Engineer: The target is a molybdenum cofactor biosynthesis protein from Streptomyces: MSQVEVRRHLGIVGDRYFAQPAHRDASVTIMAVESLPLGINPSVDLRQTRRNILLRGVDIDSYIGWVIELDSGNGPVALGVNRAARPCAWMDAVIGPGAQRALRGKGGVRCTPLSNGVIQVGKARFRVVEQLISGNAASRRRHS

The starting design is a 64-residue minibinder: QPDLNAGADGSPYIFESNDFPGIPPEERAEMKRMVREQGPEAVDEEELQDLASDNDAEIAALVA

Here is the predicted structure of the unmutated complex.
């Protein structure tokens, strides 16, 4: 069973962005399983997305600007959802031609962990906690 | 096509939970080539910053 250890403000232990100041707001990535470009490559290897967490059943791209919690059985991990993880031309090279365009607007999100914990493969609970105060998400408070 | 509905009971479900310890050398070289030929949009912004740390002045200039 695959799992990662998450450290508050640092990211995922063992990840290339862990404890890297340049990547502080982008140290954890989450993409919706529903966004996978299966029309481009029905046999896509999930690791080709290079997203840390692939999550079914949550429209994660809609939560930019929010603090969310994921609890996969080891307690909740809070994450600030800071911005889109934009798709790039490299995805065409590894997944197949048209993958970048197919992922436009739904390539996943970049987050900062706000608590320590473990996120693992399997059933999870998702909760929206509060809006981010930083203003990076267009300062949308109490709206939508 | 993967069965991404296996084990579904209506709850959210995590299918991947992975670290990525680095970009393999062959992929780093190809990514740099694509950035030089197609511009910085060829790779993810975070990957681009990682590539710039290779002491590659041309890539670093594109990130700055």

Analyst: Every structure and outcome here is a computed prediction, with no binding measured.

Engineer: Does E47→Y weaken the interaction between the binder and the target?

Analyst: No, the predicted interaction is essentially unaffected. In the binder's second helix, E47 forms salt bridges with target R16 and R50 and a backbone hydrogen bond to Y17. Tyrosine only grazes all three, and the contacts don't explain why that costs so little. The starting design stays.

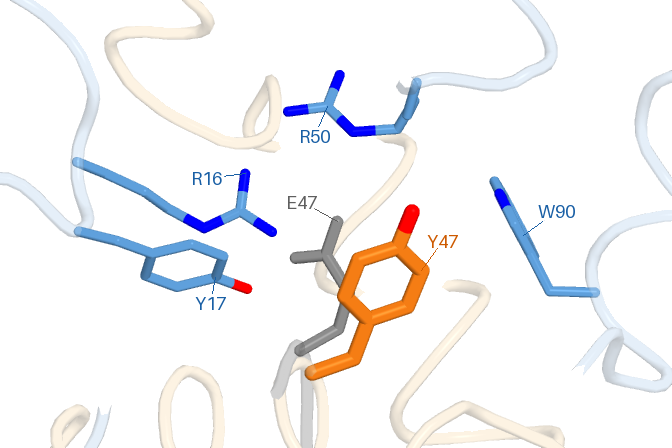
E47→Y, with the old side chain gray, the new one orange, and target R16, Y17, R50 and W90 blue. Dashes in these pictures mark polar contacts in a single prediction; the text goes by what most predictions agree on, which may be fewer bonds.

Engineer: What happens to binding if we go with F20→Y + E41→K?

Analyst: Nothing really; predicted binding is roughly unchanged. Both swaps are in loops. Tyrosine preserves the packing against target R47, R50 and R51 and adds a hydrogen bond to the R51 backbone. Binder E41 hardly reaches target C88 and A89, and lysine finds no lasting partner. Neither swap is kept.

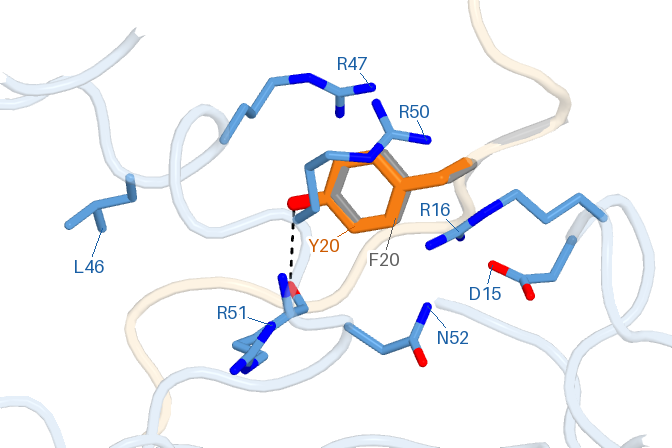
F20→Y beside target R47, R50 and R51.

Engineer: Would you keep the E16→I variant or drop it?

Analyst: Keep it; predicted binding improves. On the binder's strand, glutamate lies against target L46 and L54 and pairs with the L54 backbone. Isoleucine instead meets target Q3, V4, Q120 and V121. Its branched, nonpolar side chain suits a strand and is probably easier to bury than a charge. This becomes the best design so far.

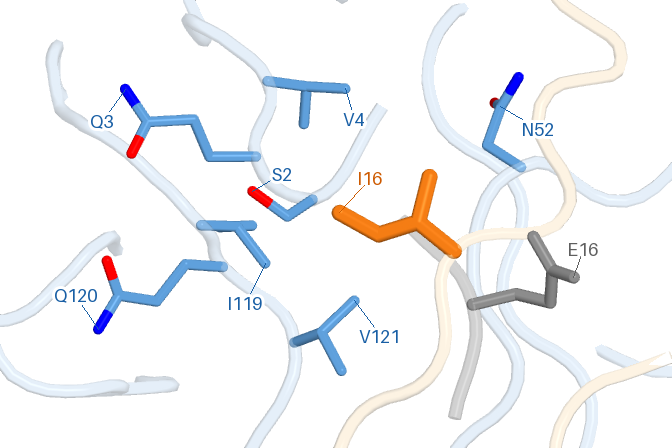
E16→I with target Q3, V4, Q120 and V121.

Engineer: On that background, is D44→W harmful or helpful?

Analyst: Harmful, according to the prediction. This loop aspartate forms a salt bridge with target R110. Tryptophan trades it for packing against target T29, R50, R51 and C88, while binder E46 loses its links to target H23 and R83. Binder E45 and E46 pick up target R110, but the bulky ring seems to disturb the polar network too much. D44 stays.

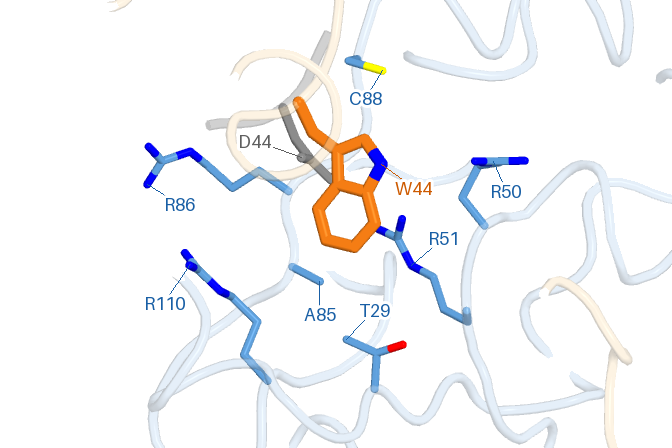
D44→W among target T29, R50, R51, C88 and R110.

Engineer: Any binding penalty from A42→F + D50→M?

Analyst: None predicted, and no bonus either. In the loop, F42 retains alanine's backbone hydrogen bonds with target A89 and W90 and adds packing there. In the second helix, M50 rests against target R16, Y17 and H23, where aspartate only skimmed Y17. Binder M34 loses contact with target A89 and W90, perhaps offsetting the gains. The pair is set aside.

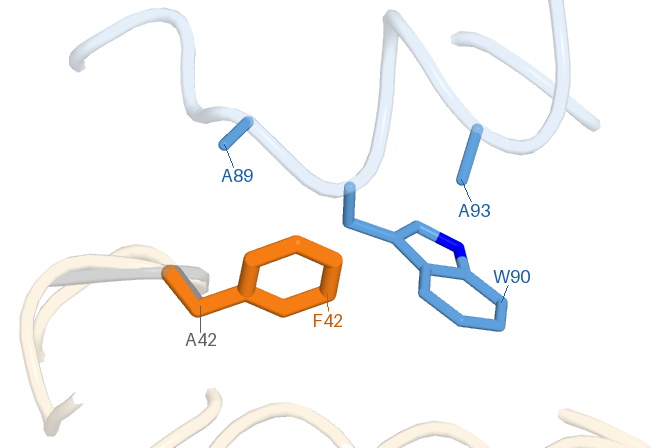
A42→F next to target A89, W90 and A93.

Engineer: Evaluate L4→F: better binder, worse binder, or equivalent?

Analyst: Equivalent, as modelled. Leucine in the binder's opening loop sits against target V33 and L46. Phenylalanine keeps both, along with the backbone hydrogen bond to target R56, and also reaches L36. Either hydrophobic side chain seems to cover this patch adequately, so L4 remains.

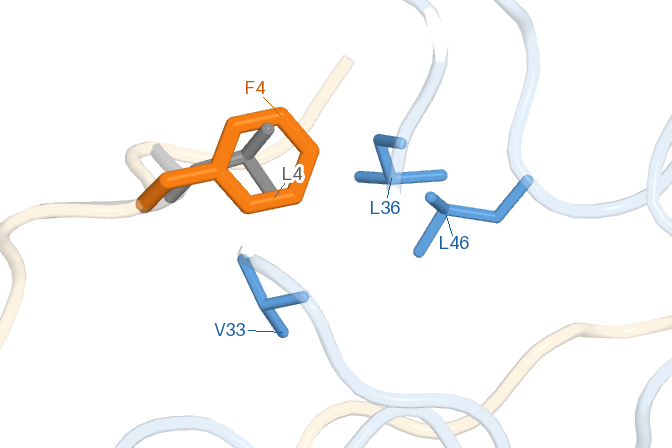
L4→F with target V33, L36 and L46.

Engineer: Does D19→E weaken the interaction?

Analyst: No, the computed interaction hardly changes. The loop aspartate forms salt bridges with target R16 and R50. The longer glutamate keeps the R50 bridge and the packing against target R47 and R50, but meets R16 through a backbone hydrogen bond. Either acid appears to suit these arginines, and the swap is not adopted.

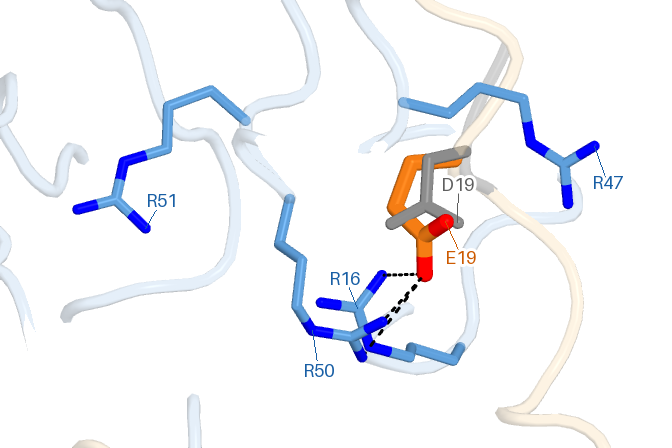
D19→E near target R16, R47 and R50.

Engineer: What happens to binding if the next step is A8→W?

Analyst: Predicted binding gets weaker. Alanine in the opening loop scarcely meets target R56, whereas tryptophan leans on R56 and G57. However, binder A6 and G7 lose their backbone hydrogen bonds to that arginine, and binder L4 leaves target L46. The large ring probably displaces a loop that was already well seated, so A8 stays.

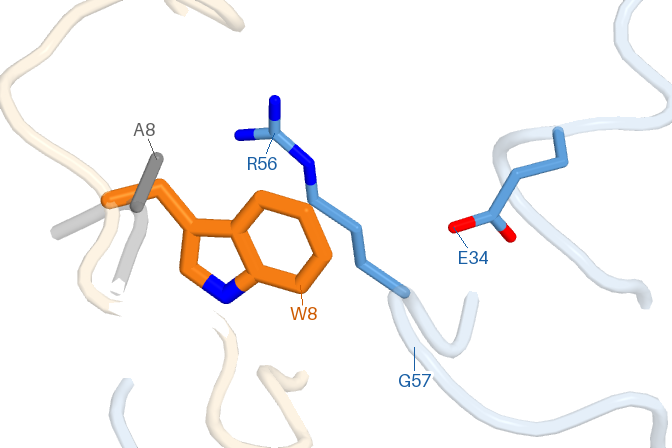
A8→W alongside target E34, R56 and G57.

Engineer: Would you keep N5→T + E27→R or drop it?

Analyst: Drop it; modelled binding suffers. Loop position 5 still only brushes target R56, and position 27 in the first helix still contacts target W90. Elsewhere, binder D19 loses its salt bridge to target R16 and its packing with R50. Adding positive charge near an arginine-rich surface may be unfavorable, but this step cannot separate the two swaps.

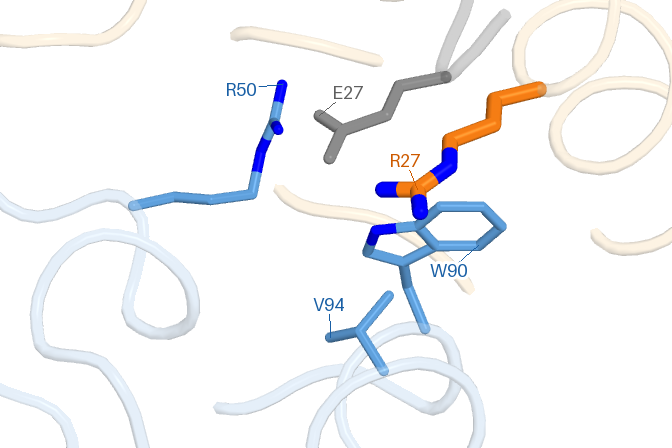
E27→R with target R50, W90 and V94.

Engineer: Is N5→Q + G22→Y harmful or helpful?

Analyst: Neither, going by the prediction. Both loop positions stay at the fringe, 5 near target R56 and 22 near target R16. Binder D19 loses the same contacts as in the previous step, so those losses alone are unlikely to explain that penalty. Neither swap carries forward.

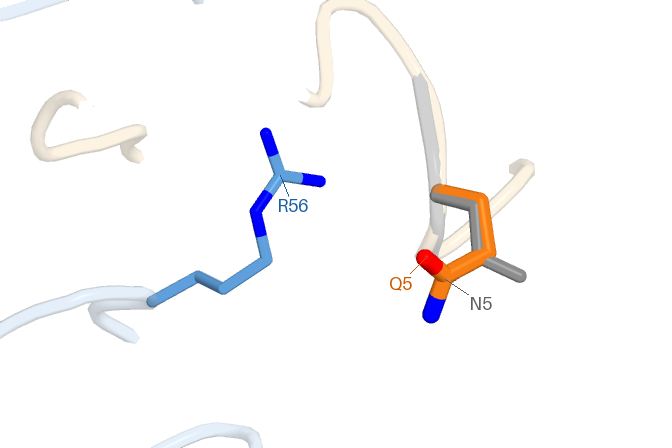
N5→Q beside target R56.

Engineer: Any binding penalty from L4→K?

Analyst: Yes, a predicted penalty. Lysine keeps the backbone hydrogen bond to target R56 but gives up leucine's packing with V33 and L46. Binder Q1 also loses its hydrogen bond to the target V44 backbone. Since phenylalanine is tolerated here, the patch seems to need a nonpolar partner. Leucine stays.

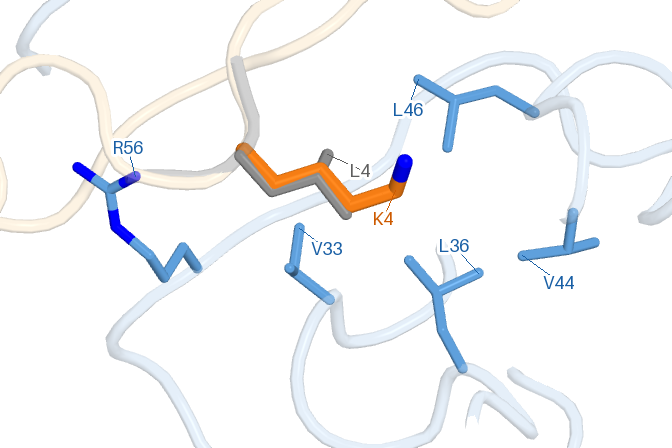
L4→K with target V33, V44, L46 and R56.

Engineer: Evaluate I14→P: better binder, worse binder, or equivalent?

Analyst: Equivalent in the prediction. This strand isoleucine contacts target I119, Q120 and A124 and pairs with the G122 backbone. Proline, which has no amide hydrogen, loses that pairing but nestles against target L55, L70, I119 and A124. The hydrophobic packing may compensate. The best design so far still carries only E16→I.

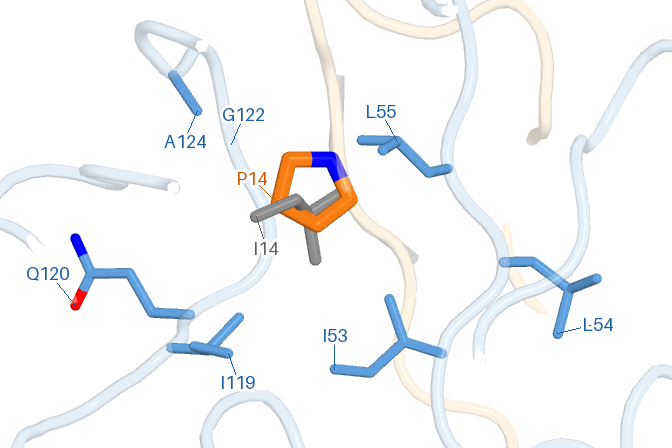
I14→P among target L55, I119, G122 and A124.

Engineer: Does A42→F + V43→W weaken the interaction?

Analyst: No, the predicted interaction tightens. Loop residue V43 makes only glancing contact with target C88 and W90, while tryptophan settles against C88, A89 and W90 and makes a backbone hydrogen bond to target R86. Position 42 keeps its backbone bond with target A89 and exchanges the one to W90 for Q100. Binder D44 also gains a hydrogen bond to the target R86 backbone.

F42 brings no gain when paired with M50, which hints that the broad tryptophan ring matters, but no variant tests it alone. Both swaps join the best design so far.

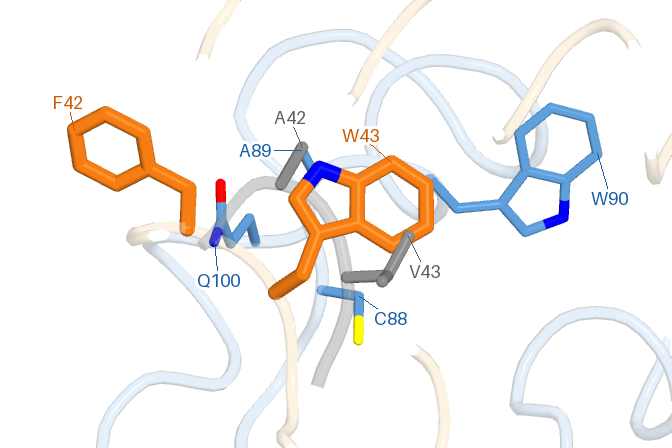
A42→F + V43→W with target C88, A89, W90 and Q100, the old binder superimposed on the new pose.

Engineer: What happens to binding if we add I23→D?

Analyst: It is predicted to improve. The loop isoleucine simply rests against target R50, while aspartate forms a salt bridge with it. No other contact changes stand out, so the complementary charge is the likely reason. D23 is carried forward.

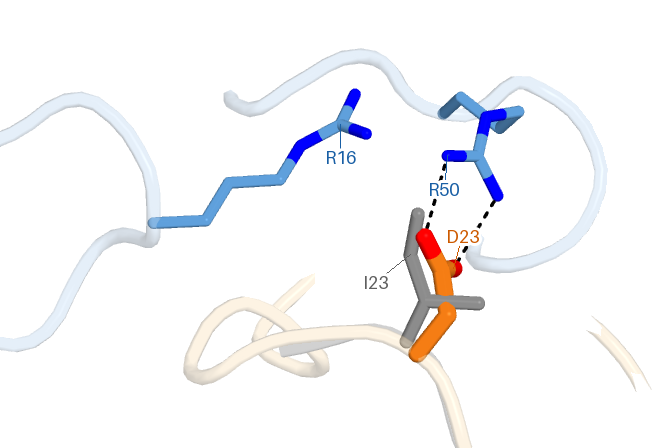
I23→D near target R16 and R50.

Engineer: Would you keep G7→N + D19→N or drop it?

Analyst: Either way; expected binding doesn't shift. Loop position 7 keeps its hydrogen bond to target R56, which uses the binder's backbone. Position 19, by now without salt bridges, moves from target R47 to G14 and hydrogen-bonds to the D15 backbone. Its charge seems dispensable here. The best design so far is unchanged.

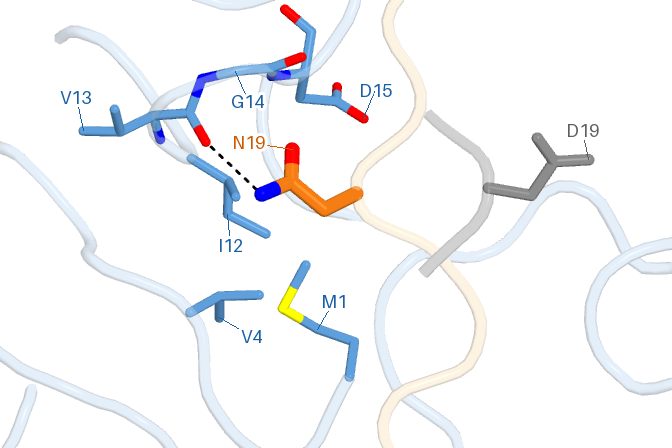
D19→N with target G14 and D15, the old binder superimposed on the new pose.

Engineer: Is F20→N harmful or helpful?

Analyst: Neither, as computed. In this design, the loop phenylalanine lies against target D15 and N52 and pairs with the R16 backbone. Asparagine keeps only faint contact with D15 and R16. Binder L4 gains target L36, but the contacts don't clearly explain the tolerance. F20 stays.

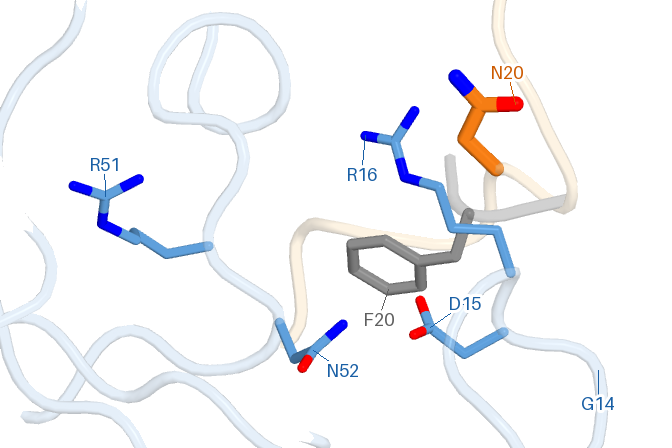
F20→N beside target D15, R16 and N52.

Engineer: Any binding penalty from E46→D?

Analyst: None predicted, nor any bonus. In the second helix, glutamate hydrogen-bonds to target H23 and forms a salt bridge with R83. The shorter aspartate loses H23 but bridges both target R83 and R110, adding a backbone hydrogen bond to Y17. Charge may matter more than length. E46 is retained.

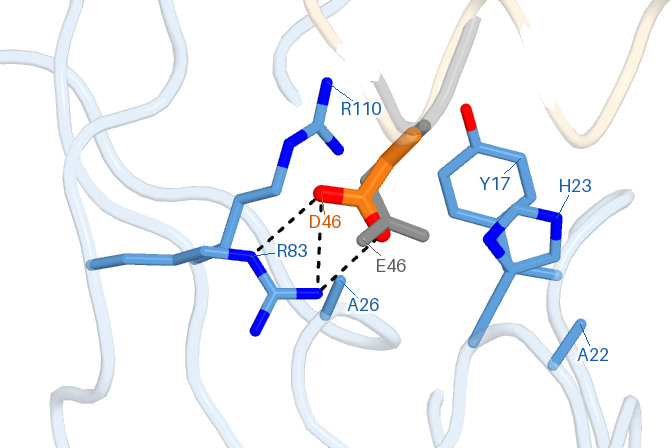
E46→D with target Y17, H23, R83 and R110.

Engineer: Which design comes out best overall?

Analyst: The one with E16→I + I23→D + A42→F + V43→W. It is predicted to bind far better than the start, and its interface is modelled with confidence.

Its sequence is: QPDLNAGADGSPYIFISNDFPGDPPEERAEMKRMVREQGPEFWDEEELQDLASDNDAEIAALVA

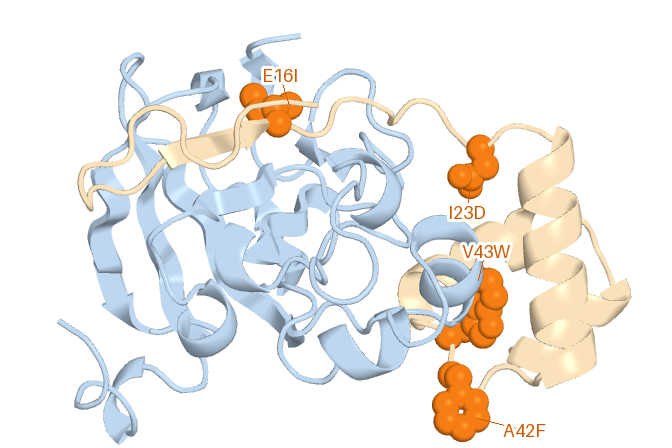
The final complex, with the target pale blue, the binder pale orange, and side chains that differ from the start as orange spheres.

Engineer: What does this target want from a binder?

Analyst: The predictions favor a strand at binder positions 13 to 16 that pairs with the target backbone at L54, R56 and G122, supported by nonpolar packing. That means isoleucine at 16 against target V4 and V121, and leucine or phenylalanine at 4 against target V33 and L46. Around target A89 and W90, they favor binder F42 and W43 together, alongside M31 and M34.

They also favor acids facing the target's arginines: binder D23 at R50, D44 at R110, and either acid at binder position 46 for R83. Not every contact is essential, since binder positions 14, 19, 20 and 47 tolerate the swaps tried.

The predicted things to avoid are lysine at binder position 4, the N5→T + E27→R pair, and tryptophan at 8 or 44, where extra packing comes at the expense of existing polar contacts.